Engineer: What is the target, and where does the binder sit?

Analyst: It is the chi subunit of DNA polymerase III, a HolC family protein from Francisellaceae. The site combines helix, strand and loops, with exposed aromatic side chains beside acidic ones. Structures and binding effects here are all computed, not measured.

Engineer: The target sequence is MKVSFRILNSNIDEELMNYITDFVVKGYSPEKRVAILADKTLAKHIDEKLWKDGEDIFIPHFCAINSTEYDKYPNVPVFITDNMFLVLDHDLLINITNLPVNIAKKAPKEIIEIVDQKENRLAVSRKKYVYYKQLGIQPKHEKG

The starting nanobody is EVQLVESGGGLVQAGGSLRLSCVASGISFGTMPMAWYRQPPGNERDWVATIKRTGEMIADSVKGRFTVSRDNAKNTLYLQMNSLEPEDTATYYCWDKQNKIWGQGTLVTVSS

Predicted complex (target, then binder):
Amino acid sequence: MKVSFRILNSNIDEELMNYITDFVVKGYSPEKRVAILADKTLAKHIDEKLWKDGEDIFIPHFCAINSTEYDKYPNVPVFITDNMFLVLDHDLLINITNLPVNIAKKAPKEIIEIVDQKENRLAVSRKKYVYYKQLGIQPKHEKG
Amino acid sequence: EVQLVESGGGLVQAGGSLRLSCVASGISFGTMPMAWYRQPPGNERDWVATIKRTGEMIADSVKGRFTVSRDNAKNTLYLQMNSLEPEDTATYYCWDKQNKIWGQGTLVTVSS
Repeated sequence: MKVSFRILNSNIDEELMNYITDFVVKGYSPEKRVAILADKTLAKHIDEKLWKDGEDIFIPHFCAINSTEYDKYPNVPVFITDNMFLVLDHDLLINITNLPVNIAKKAPKEIIEIVDQKENRLAVSRKKYVYYKQLGIQPKHEKG
Repeated sequence: EVQLVESGGGLVQAGGSLRLSCVASGISFGTMPMAWYRQPPGNERDWVATIKRTGEMIADSVKGRFTVSRDNAKNTLYLQMNSLEPEDTATYYCWDKQNKIWGQGTLVTVSS
């Protein structure tokens, strides 16, 4: 199980979303199951951006952010949600929430923690790092 | 009321063909993204095909055998399924991204 931190040079949400969508598009593989964990607002924006910006790029994806969608969603290469319990069975989990991923019982193969220059995200990134270290994981620090 | 209704499913021998239809009422498809999914018995609902204004994408497991198309004048999404195999047995659903709605499904059974 791998954990890495990617620290962006911007504090602008649009640039965060551009980074995430570009990362997912460039890394797309039909055999790789990718999850994006984000709050409801960011999850909706990422979903809309993948549909709109990807008119020439086809990334099968689905966004689940309400109870109906949590109970009934398809198997897709890219899954977007605000519900941490739905994302522990993927090959790659991209986390842009303010909480570490609870991996005590079940874990994805890889976690990428996205951190930008917003104060709240920077402040919580150290707590996330400590959490993973306490579980015996040595997180890597990567540049974009 | 917005509804999607799939049809065209049935029992077919391996190697056969079927064309599924998804007719929308209460909305116009326009150029909005639409998709086909399938749910094999006892399994998850898997992505099959997506169609957008600029083209389409087909899942690798059915590439070369299935094609997706639409007729905006008839407000209908199609899935052409050729060279059917028993593993294609599933309930097939269309999905409308704009309204986030599913159809009721149409069952396809492929016998060996």

Numbering runs sequentially along each chain, with no antibody scheme. What does the first mutant, P33F/K100Y, do?

Analyst: It is predicted to bind more tightly and becomes the running best. In CDR1, F33 meets target W51, as proline did. In CDR3, K100 had a salt bridge to target E69; tyrosine instead lies against F62, C63 and E69 and hydrogen-bonds to the C63 backbone. Broader aromatic contact may help, though neither edit is isolated.

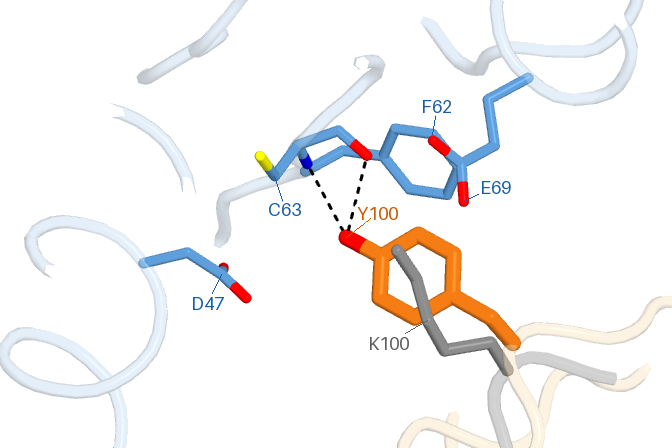
K100Y beside target D47, F62, C63 and E69, with the old side chain gray, the new one orange and target residues blue. Here and below, any dashes link polar atoms that lie close in one sampled model; the text counts only contacts that most of the models share.

Engineer: What about M57Y, in CDR2?

Analyst: The predicted effect is strongly positive, and the edit is kept. Methionine touched target F58; tyrosine adds contact with I57 and a hydrogen bond to the E55 backbone. Binder K52 also gains a bond to the target W51 backbone. A ring with a polar tip seems to suit this partly hydrophobic loop.

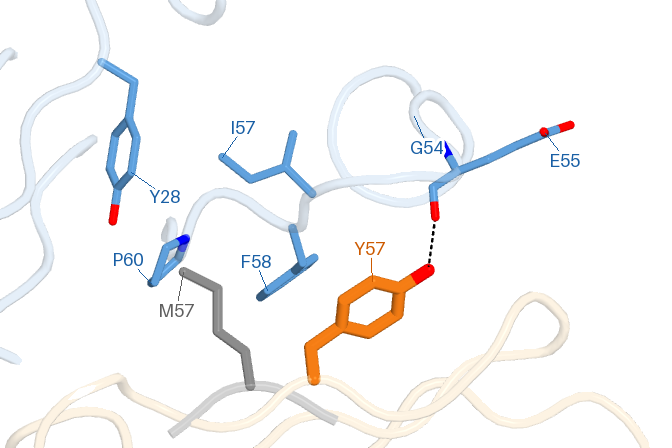
M57Y with target Y28, G54, E55, I57, F58 and P60.

Engineer: And F33I/K97M/Y100K?

Analyst: That mutant is a far poorer predicted binder and is dropped. I33 keeps target W51 but loses target K52. In CDR3, M97 exchanges a salt bridge to target D47 for contact with E48. K100 regains the E69 salt bridge but gives up D47 and F62. Any of these losses could matter.

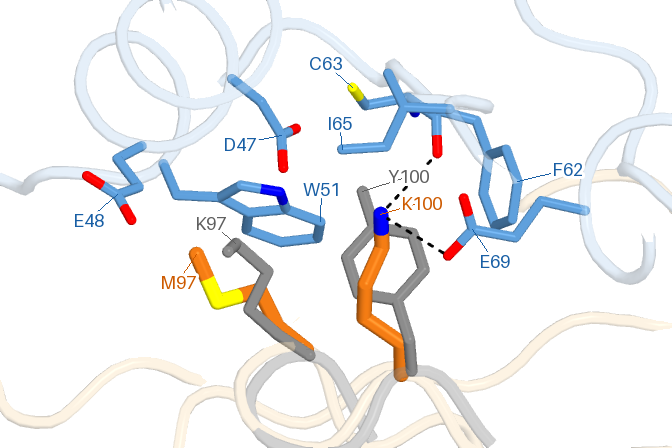
Y100K and K97M near target D47, E48, W51, F62, C63 and E69.

Engineer: How does G30S/F33Y/T54S fare?

Analyst: It is superior by the score and becomes the running best. Y33 stays against target W51 and hydrogen-bonds to target D53. In CDR2, T54 only grazed target G54, whereas serine also bonds to target D53. Position 30 stays off the interface. Hydroxyls are good partners for a carboxylate, which may outweigh binder K97 losing its bridge to D47.

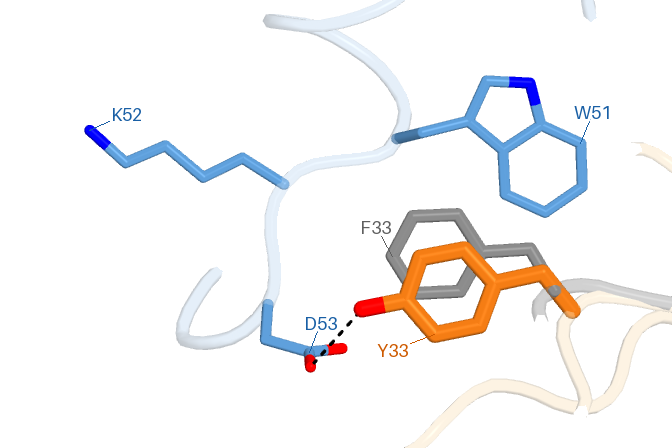
F33Y beside target W51, K52 and D53.

Engineer: What happens with R53D/Y100K?

Analyst: It is predicted to weaken binding, so neither edit stays. Binder R53 brushed target D53; the aspartate makes no lasting contact, and binder Y33 and S54 lose hydrogen bonds to that target residue, perhaps through repulsion between the acids. K100 bridges to target E69 but forfeits D47, F62 and C63.

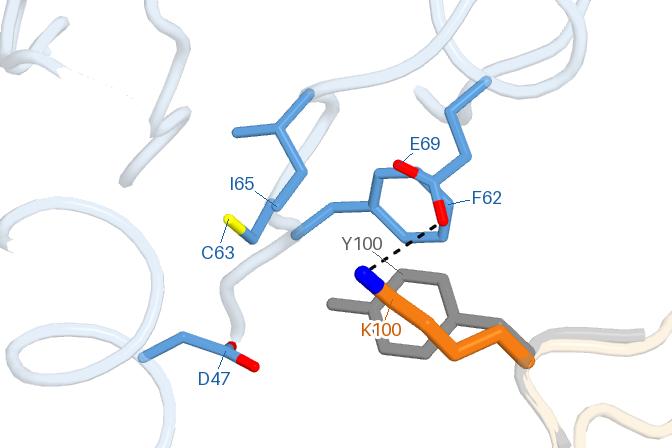
Y100K with target D47, F62, C63, I65 and E69.

Engineer: And K52F/R53N, in CDR2?

Analyst: This mutant is predicted to bind much more weakly and is set aside. Binder K52 hydrogen-bonded to the backbone of target W51 and K52 and touched D53 and F58. Phenylalanine, with no side-chain donor, keeps only contact with W51. N53 does not engage, and binder Y33 and S54 let go of target D53. Losing the lysine's bonds is a plausible cause, though R53N is not separated from it.

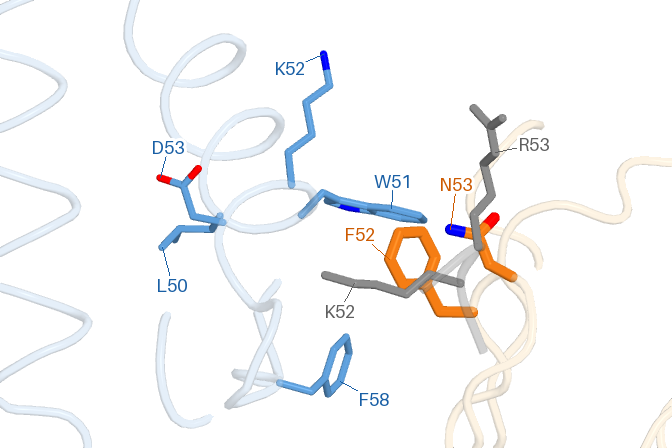
K52F and R53N near target L50, W51, K52, D53 and F58.

Engineer: What does Y33V/K97M do?

Analyst: It is far inferior by the score and is discarded. In the running best, Y33 contacts target W51 and D53, while K97 lies along W51 and forms a salt bridge with E48. The mutant cannot be placed reliably, so its contacts offer no explanation.

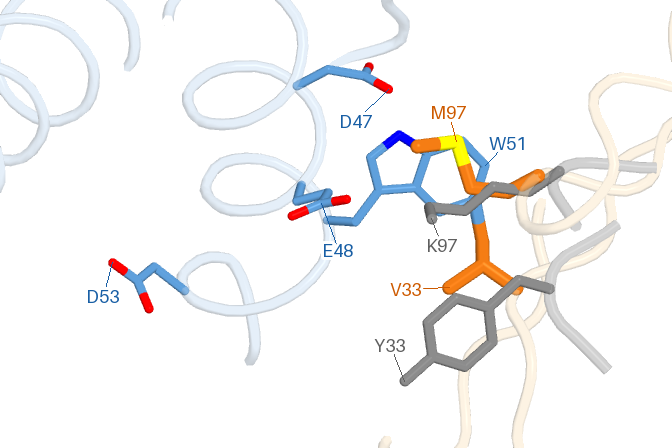
K97M and Y33V with target D47, E48, W51 and D53.

Engineer: How about Y33S/T50P/S54T?

Analyst: The predicted effect is strongly negative, and the running best stands. S33 hardly reaches target W51. In CDR2, P50 keeps target F58 but loses the W51 contact threonine made, and T54 no longer holds target D53. Thinner cover over the tryptophan could be costly, as could proline's constraint on the backbone.

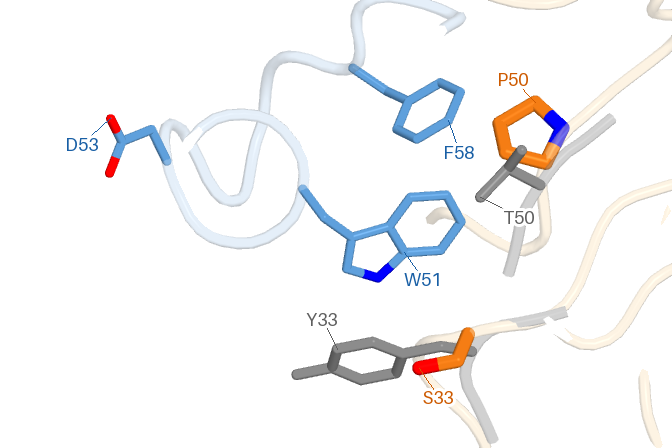
T50P and Y33S near target W51, D53 and F58.

Engineer: And S28I, in CDR1?

Analyst: Predicted binding is about unchanged, and the edit is not adopted. Neither serine nor isoleucine engages the target consistently, so the added hydrophobic bulk seems to have no partner.

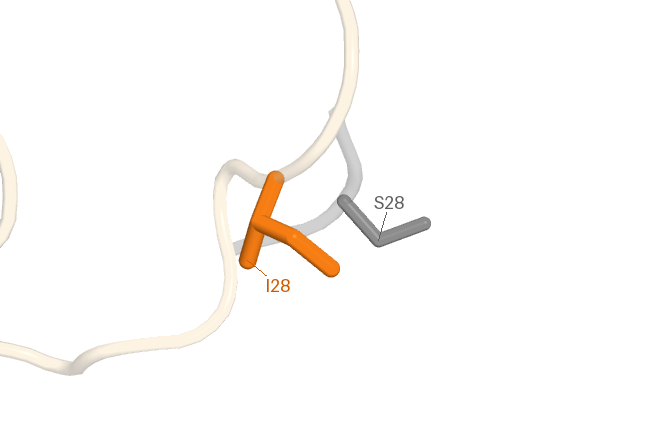
S28I, with no target residue close enough to draw.

Engineer: What about Y33V alone?

Analyst: It is roughly level by the score, and tyrosine stays. Valine keeps target W51 but loses the hydrogen bond to target D53, which gains a salt bridge from binder K52. The tyrosine's bond therefore looks dispensable. This also points to K97M, alone or combined with valine, as the trouble in Y33V/K97M.

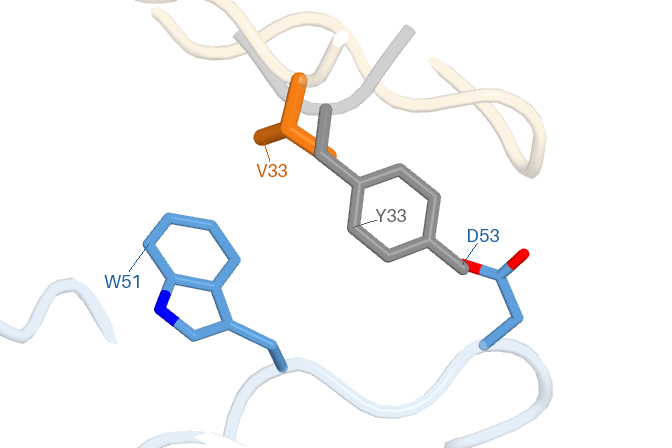
Y33V beside target W51 and D53.

Engineer: How does Y57R/Y100H compare?

Analyst: It is a much poorer predicted binder and is dropped. R57 keeps target F58 and bonds to its backbone, but loses I57. H100 hydrogen-bonds to target E69, giving up tyrosine's contacts with D47, F62 and C63. Binder W95 also leaves target W51. The new polar bonds apparently cannot replace the lost packing.

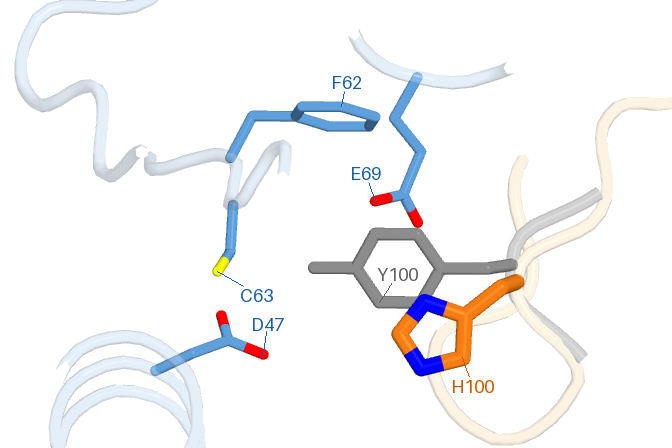
Y100H with target D47, F62, C63 and E69.

Engineer: And F29V/N99S?

Analyst: It is predicted to strengthen binding and becomes the running best. Neither position, in CDR1 and CDR3 respectively, holds the target before or after. Binder Y100 loses its bond to target D47 and some contact with C63, and K97 now bridges to D47 instead of E48. The contacts do not explain the gain.

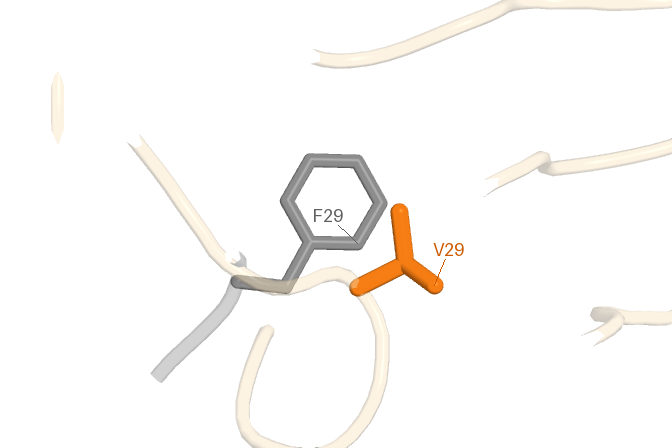
F29V, with the old binder laid onto the new pose and no target residue close enough to draw.

Engineer: What does K97A do?

Analyst: It is predicted to bind far more weakly, so lysine stays. Alanine still touches target W51 but cannot form the salt bridge to D47, and Y100 regaining its bond to that aspartate does not compensate. Together with the methionine mutants, this suggests that the positive charge matters beyond side-chain length.

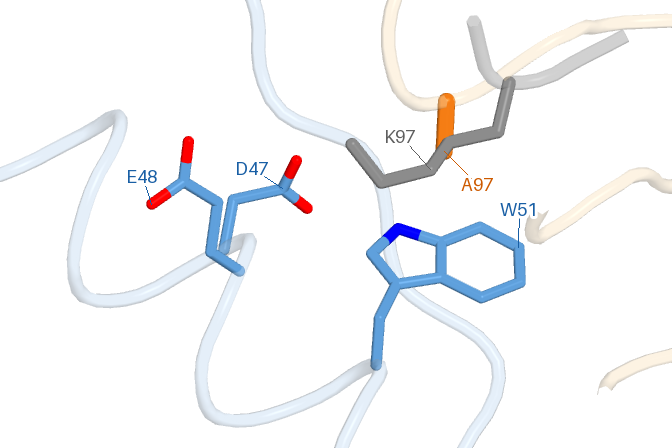
K97A near target D47, E48 and W51.

Engineer: How about T31E/M32T, in CDR1?

Analyst: The predicted effect is neutral, and the edits are not kept. Both positions lack a regular partner on the target before and after, which may be why even an added charge is tolerated.

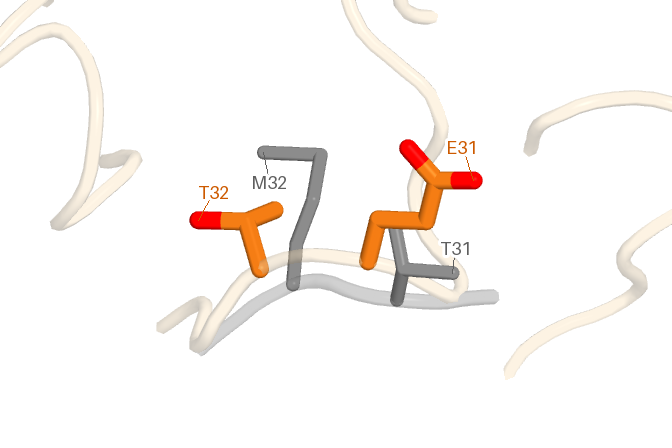
T31E and M32T, with no target residue close enough to draw.

Engineer: And Y33K/Y57N/K97F?

Analyst: That mutant is predicted to weaken binding greatly and is discarded. It replaces the tyrosines against target W51 and F58, and the lysine paired with D47. No trustworthy binding arrangement emerges, so the loss cannot be assigned to one edit.

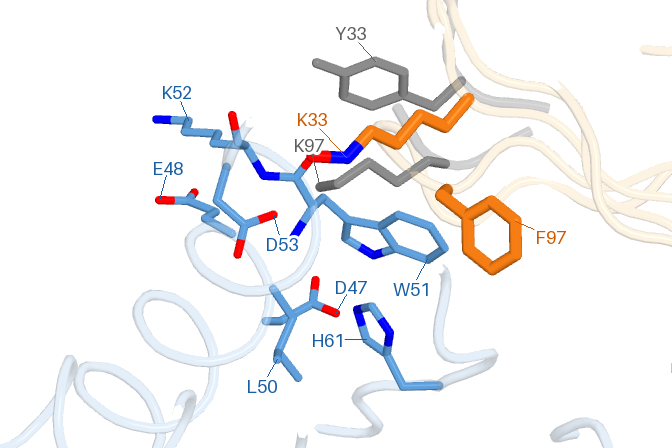
K97F and Y33K with target D47, E48, L50, W51, K52, D53 and H61.

Engineer: Which design is best overall?

Analyst: The one carrying F29V/G30S/P33Y/T54S/M57Y/N99S/K100Y. It is a far better predicted binder than the start, with a confidently modelled interface. Its sequence is EVQLVESGGGLVQAGGSLRLSCVASGISVSTMYMAWYRQPPGNERDWVATIKRSGEYIADSVKGRFTVSRDNAKNTLYLQMNSLEPEDTATYYCWDKQSYIWGQGTLVTVSS

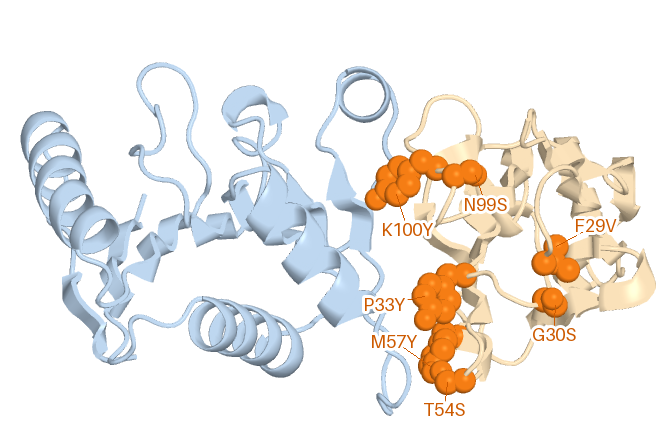
The final complex, with the target pale blue, the binder pale orange and side chains that differ from the start as orange spheres.

Engineer: What does this target want from a binder?

Analyst: The predictions favor covering its aromatic residues while supplying polar partners around them. Binder Y33, T50, W95 and K97 surround target W51, with valine also tolerated at 33. Tyrosine at 57 suits target F58, and tyrosine at 100 suits F62 and the C63 backbone, though it is never tested alone.

The clearest charge preference is lysine at 97, beside target D47 and E48. The predictions also favor binder K52 bonding to the target backbone and S54 facing target D53. Framework residues Y37, E44, R45, D46 and W102 meet the target loop from K72 to N75, and W47 meets F58 and P60, but their importance is untested.

The predictions argue against removing the charge at 97. Less certainly, because those edits come in groups, they disfavor polar replacements for the tyrosines at 57 and 100, phenylalanine at 52, an acid at 53, and serine at 33 combined with proline at 50 and threonine at 54.